Side-chain replacements in a minibinder against a BrnT family toxin

The binder covers a surface of a bacterial BrnT family toxin formed mainly by β-strands and neighboring loops, where aliphatic and aromatic side chains lie beside several aspartates. It is a helical minibinder of 66 residues and meets this surface chiefly through its first and second helices.

Target sequence: MEIEWDEIKRFANLRKHGYDLAEAGMVFETPYLIDLDLRRDYGEDRWIVLGYLKGDLIVLVYTDRGEKARIISLRKATLKERRIYEKRITYRL

Starting binder sequence: SREERRLRREIQGAKQTIQYFIAMNPGDASIRKLFRRLRMLIKDGAPLETVLRTGLEIIAEILAAQ

In the starting model, helix 1 of the binder lies along target residues Y32, I34 and D35 and reaches the target's C-terminal segment, Y91 to L93. Helix 2 covers target L36, L38 and W47 and forms salt bridges with D35, D45 and D64. All structures and changes in binding described here are computed predictions, with no measurement to confirm them. Each design is made from, and compared with, the parent sequence, meaning the best binder up to that point.

1. A29K replaces an alanine in helix 2 that only grazes target D64. Introduced into this binder, it is a predicted improvement for binding. The lysine rests against D64 and donates a hydrogen bond to the backbone of target G66. Its length and terminal amine probably let it use a polar site that alanine cannot reach. A29K enters the parent sequence.

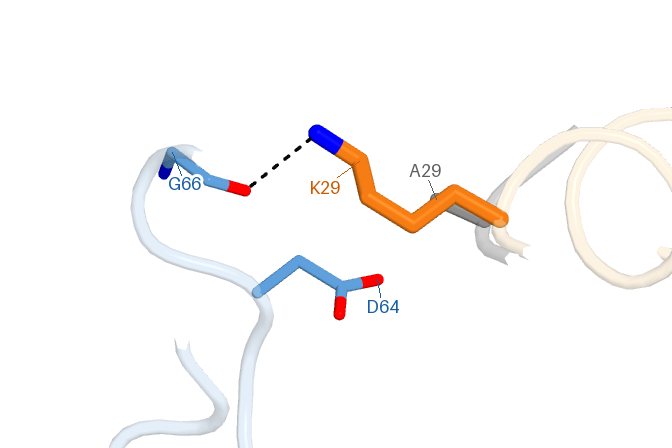
A29K beside target D64 and G66, with the old side chain in gray, the new one in orange and target residues in blue. These views use one predicted model apiece and draw its polar contacts as dashes; the description keeps to bonds found in a majority of the models.

2. K15F puts an aromatic ring in place of a helix 1 lysine that forms a salt bridge with target D35. Predicted binding after this replacement is much weaker. The phenylalanine finds no lasting contact, and the binder shifts on the target. The lost charge pair may help to hold helix 1 in position, and K15 is retained.

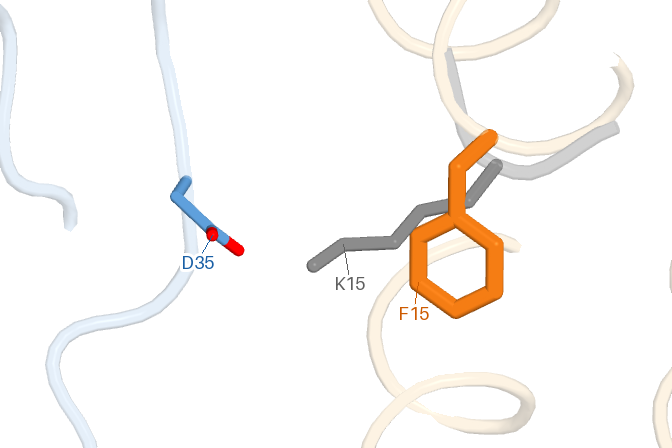
K15F shown with target D35.

3. M40S shortens a helix 2 side chain that lies against target L38. For the binder carrying it, the modelled association is strongly disfavored relative to the parent sequence. Serine makes no persistent contact with the target. The loss of nonpolar surface may contribute, as may serine's lower tendency to form a helix, and M40 stays.

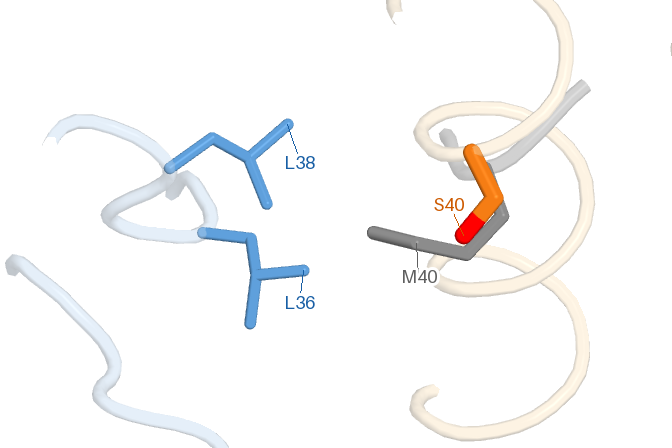
M40S shown with target L36 and L38.

4. K15E reverses the charge of the binder lysine paired with target D35. It would seem that this leaves predicted affinity far lower. The glutamate has no stable partner and would be expected to repel the aspartate. Taken with K15F, the result suggests that this position needs a positive charge, and the lysine is kept.

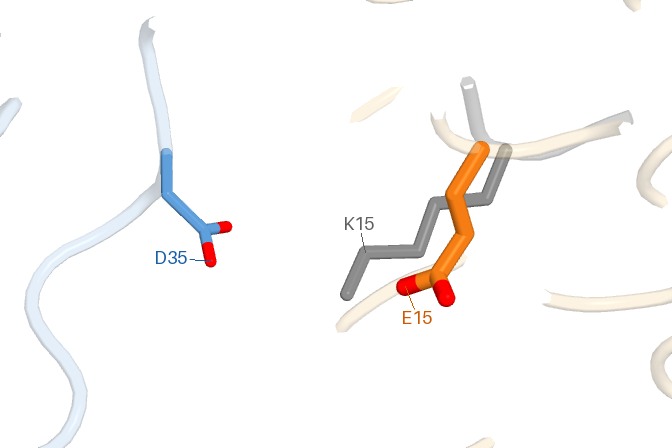
K15E shown with target D35.

5. R39V replaces a helix 2 arginine that forms a salt bridge with target D35 and lies across L36 and L38. In this binder, the replacement is computed to be about neutral. Valine still touches both leucines, although the salt bridge disappears and binder M40 loses its contact with L38. The charge at position 39 thus appears dispensable, and the L38 contact alone may not explain the cost of M40S. The parent sequence is unchanged.

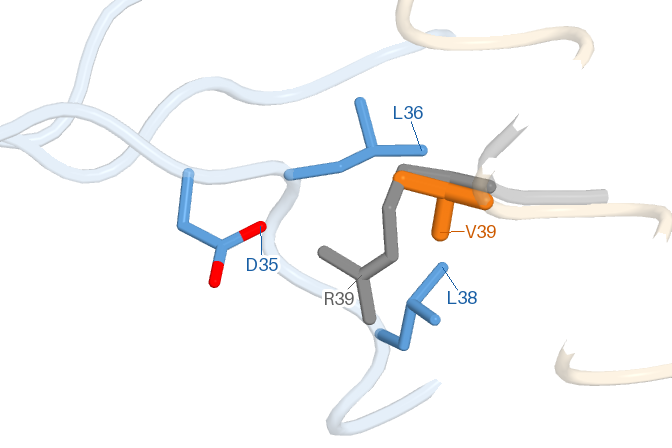
R39V shown with target D35, L36 and L38.

6. R39M exchanges the same arginine, with its contacts to target D35, L36 and L38, for a flexible, uncharged residue. Predicted binding afterward is about the same. Methionine touches only L38, while binder Q19 gains a hydrogen bond to target D35 and binder F35 loses contact with that aspartate. These changes may offset one another, and the replacement is not carried forward.

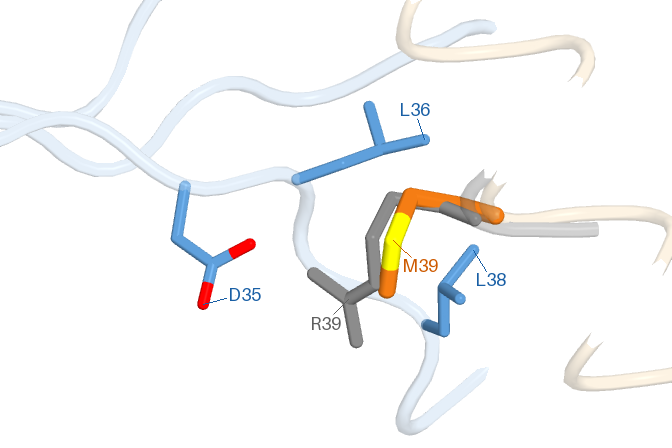
R39M shown with target D35, L36 and L38.

7. Y20F removes the hydroxyl from a helix 1 tyrosine that, in the parent sequence, just brushes target R92. For this binder, the modelled association is roughly on par with that of the parent. The phenylalanine ring settles against R92, with no evident benefit. The hydroxyl probably contributes little, and Y20 remains.

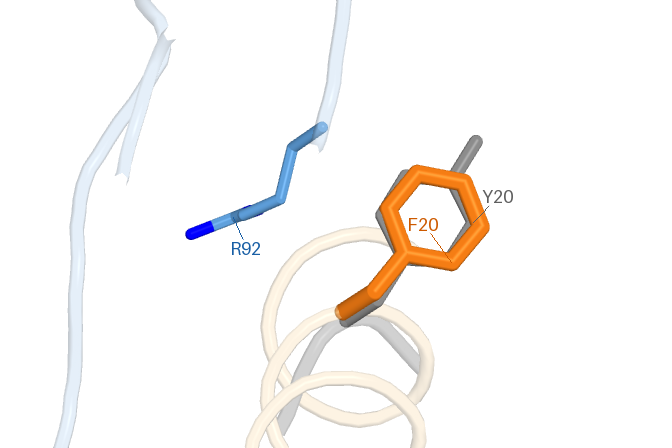
Y20F shown with target R92.

8. G27L adds a branched side chain in the loop between helices 1 and 2, where glycine makes only glancing contact with target M1. The replacement appears to leave computed affinity much lower. Leucine gains no steady contact, and the interface does not explain so large an effect. One possibility is that the loop needs a backbone conformation most accessible to glycine, which is retained.

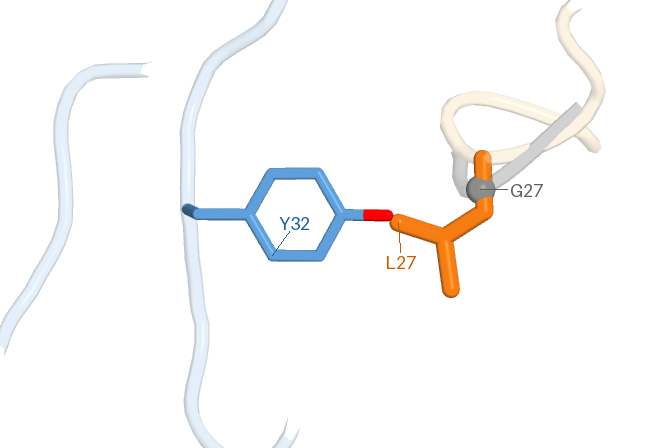
G27L near target Y32, with the old binder superimposed on the new pose.

9. K29L replaces the binder lysine that lies against target D64 and hydrogen-bonds to the G66 backbone. Introduced here, it is a predicted setback for binding. Leucine preserves contact with D64, but its side chain cannot donate the hydrogen bond. This supports the inference that lysine's advantage over alanine comes from its charged tip, and K29 stays.

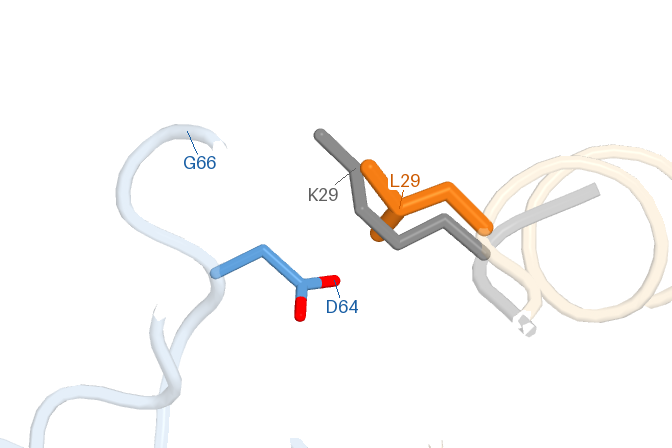
K29L shown with target D64 and G66.

10. Q19E/I22Y/G27A/F35W alters both interface helices and the loop between them. In the parent sequence, Q19 hydrogen-bonds to the backbone of target I34, I22 leans on that same residue, G27 grazes target M1, and F35 contacts target D35 and W47. Binding after these replacements is predicted to be much weaker. The binder cannot be placed reliably, so its new contacts are unknown. An added negative charge near D35, crowding by the larger rings and loss of the loop glycine are all plausible causes, but they cannot be separated. None of the replacements is kept.

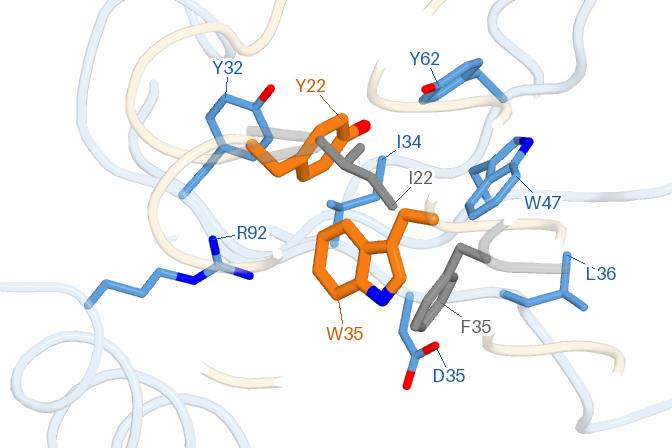
F35W and I22Y shown with target residues including Y32, I34, D35 and W47.

11. Q16A/F35Y/R39L/L56K spans all three helices. In the parent sequence, Q16 lightly touches target R88, F35 contacts target D35 and W47, and R39 pairs with D35 while covering L36 and L38. Binder L56, in helix 3, has no regular target contact. For the binder carrying this set, the predicted association is favored over that of the parent. Y35 hydrogen-bonds to the backbone of target I34 and sits against I34 and W47, and L39 contacts D35 and L36. Neither A16 nor K56 engages the target steadily. The tyrosine offers a plausible explanation, since it adds a polar bond while preserving aromatic packing, but no design tests it alone. All four replacements enter the parent sequence.

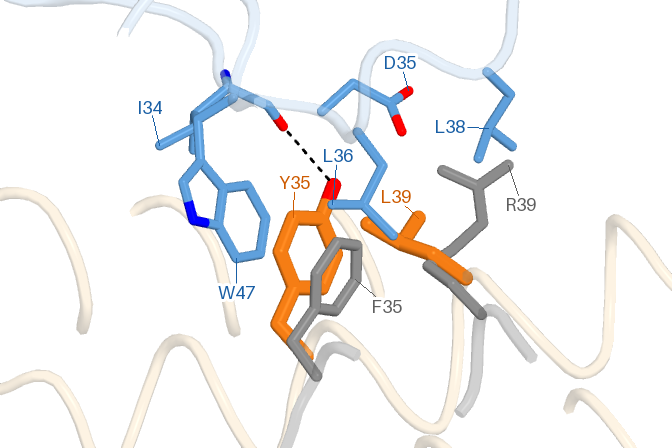
R39L and F35Y shown with target I34, D35, L36, L38 and W47.

12. L39F enlarges the new helix 2 leucine, which rests on target D35 and L36. It would seem that this leaves modelled affinity far lower. Phenylalanine contacts L36 and L38, while binder Y35 gives up its hydrogen bond and packing at target I34, bonding to D35 and touching L36 instead. The backbone of binder A23 also gains a hydrogen bond to target Y32. The rigid ring probably displaces Y35, one helical turn away, and the substitute contacts do not appear to compensate. L39 is retained.

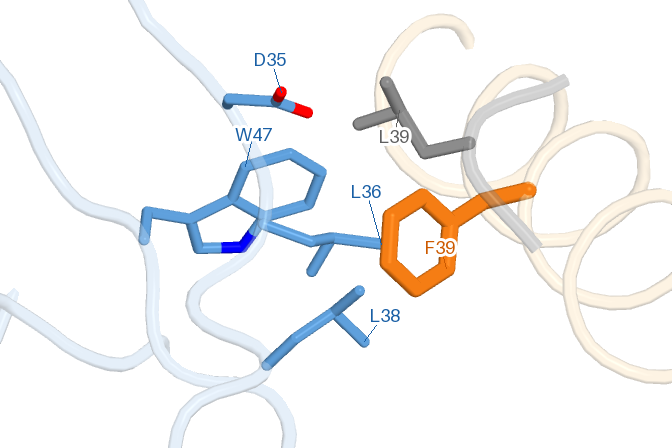
L39F shown with target D35, L36, L38 and W47.

13. K15S/Q19Y/G27N/R32D changes three polar residues and the loop glycine. Binder K15 pairs with target D35, though it also lies near the like charge of R88, and Q19 contacts target L33 and I34 and bonds to the I34 backbone. G27 skims target M1, while R32 lies on target W47, hydrogen-bonds to Y62 and forms a salt bridge with D64. Introduced together, the replacements are a large predicted setback. No dependable binding orientation emerges. Removing the basic partners of D35 and D64 is a likely cause, consistent with the earlier results at position 15, although the individual effects are unresolved. The parent sequence stands.

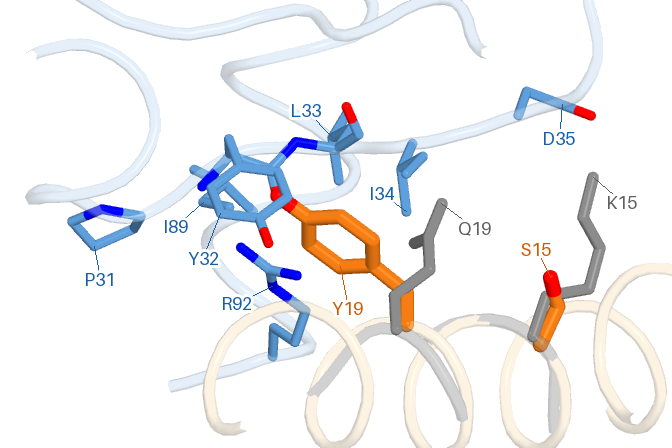
Q19Y and K15S, with the variant superimposed on the earlier design's pose, near target residues including L33, I34 and D35.

14. A23W/Y35H/L39K/K43Y replaces binder residues that cover largely nonpolar parts of the site. A23 touches target Y32, Y35 contacts I34 and W47 and bonds to the I34 backbone, L39 meets D35 and L36, and K43 lies against L38. Computed binding after this combination is much weaker. The placement of the binder is too uncertain to assign contacts. Tryptophan may not fit the space that alanine occupies, and histidine and lysine may cover the nonpolar surface less well, but no single replacement can be blamed. The set is not carried forward.

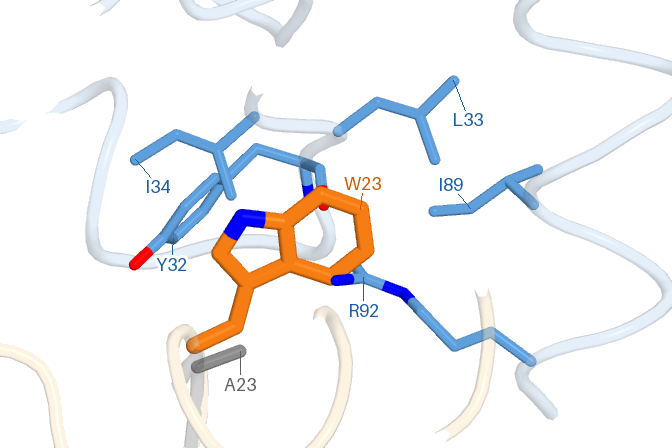
A23W, with the variant superimposed on the earlier design's pose, near target residues including Y32, I34 and R92.

15. Q19I replaces the helix 1 glutamine that contacts target L33 and I34 and hydrogen-bonds to the I34 backbone. For the binder carrying it, the modelled association is favored over that of the parent sequence. Isoleucine packs against I34 without the hydrogen bond. Elsewhere, binder A16 gains contact with target T90, and binder I22 loses contact with I34. A nonpolar side chain may suit this site because it costs less to remove from water than an amide, though the altered packing along helix 1 could also contribute. Q19I is carried forward.

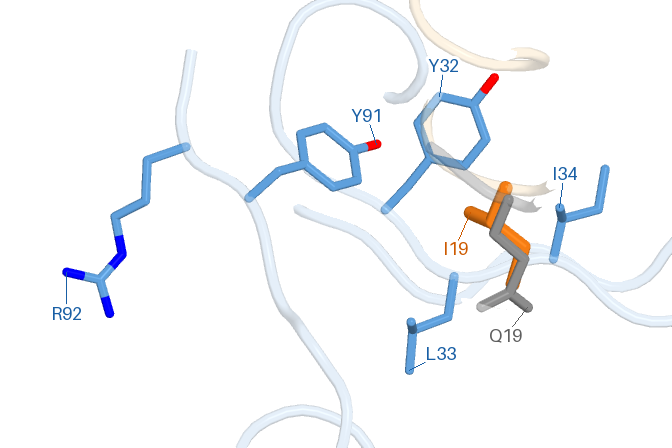
Q19I shown with target Y32, L33, I34, Y91 and R92.

16. R36Y replaces a helix 2 arginine that lies against target D45 and W47 and forms a salt bridge with the aspartate. The replacement appears to leave predicted affinity far lower. The model gives no trustworthy arrangement of the complex. Tyrosine cannot reproduce the charge pair, and its ring may fit poorly where the flexible arginine lies, so R36 is kept.

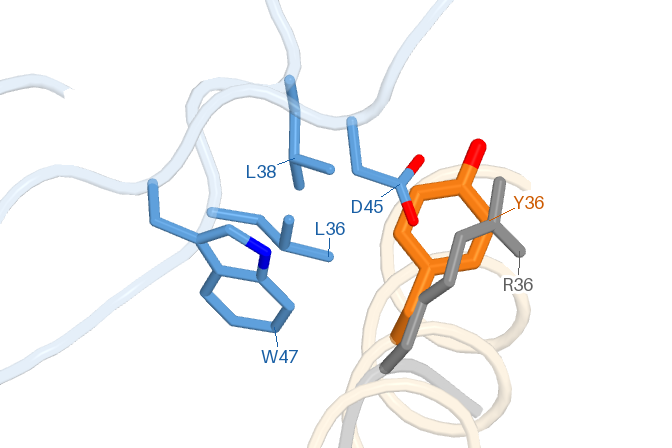
R36Y shown with target L36, L38, D45 and W47.

The best binder overall is design 15, which carries Q16A/Q19I/A29K/F35Y/R39L/L56K. Its predicted binding is much better than that of the starting sequence, and its interface is modelled with confidence.

Final binder sequence: SREERRLRREIQGAKATIIYFIAMNPGDKSIRKLYRRLLMLIKDGAPLETVLRTGKEIIAEILAAQ

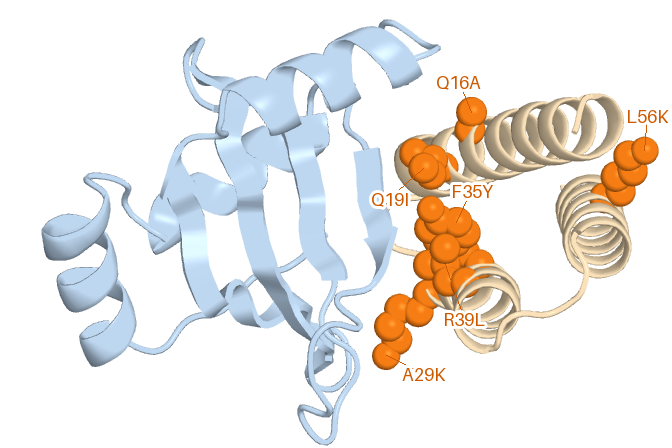
The whole final complex, with the target in pale blue, the binder in pale orange and side chains that differ from the start as orange spheres.

The predictions favor a binder that meets the target's aspartates with long, basic side chains. Binder K15 pairs with target D35, R36 with D45 and R32 with D64, while K29 lies along D64 and bonds to the G66 backbone. Both arginines also cover target W47, and R32 bonds to Y62. Single replacements support the choices at positions 15, 29 and 36, whereas the case for R32 rests on its contacts and one combined design.

Between these charges, the predictions favor closely fitted, largely nonpolar residues. Binder I19 sits on target I34, and Y35 contacts I34 and W47 while bonding to the I34 backbone, although its benefit is seen only in combination. Position 39 accepts aliphatic side chains or methionine and appears not to need a charge. Around this center, binder A16, Y20, A23 and M24 cover target Y32, T90, Y91 and L93, and K43 covers L38. The predictions argue against removing or reversing the charges at positions 15, 29 and 36, placing phenylalanine at 39 beside Y35, reducing M40 to serine, and putting a bulky residue in place of the loop glycine at 27.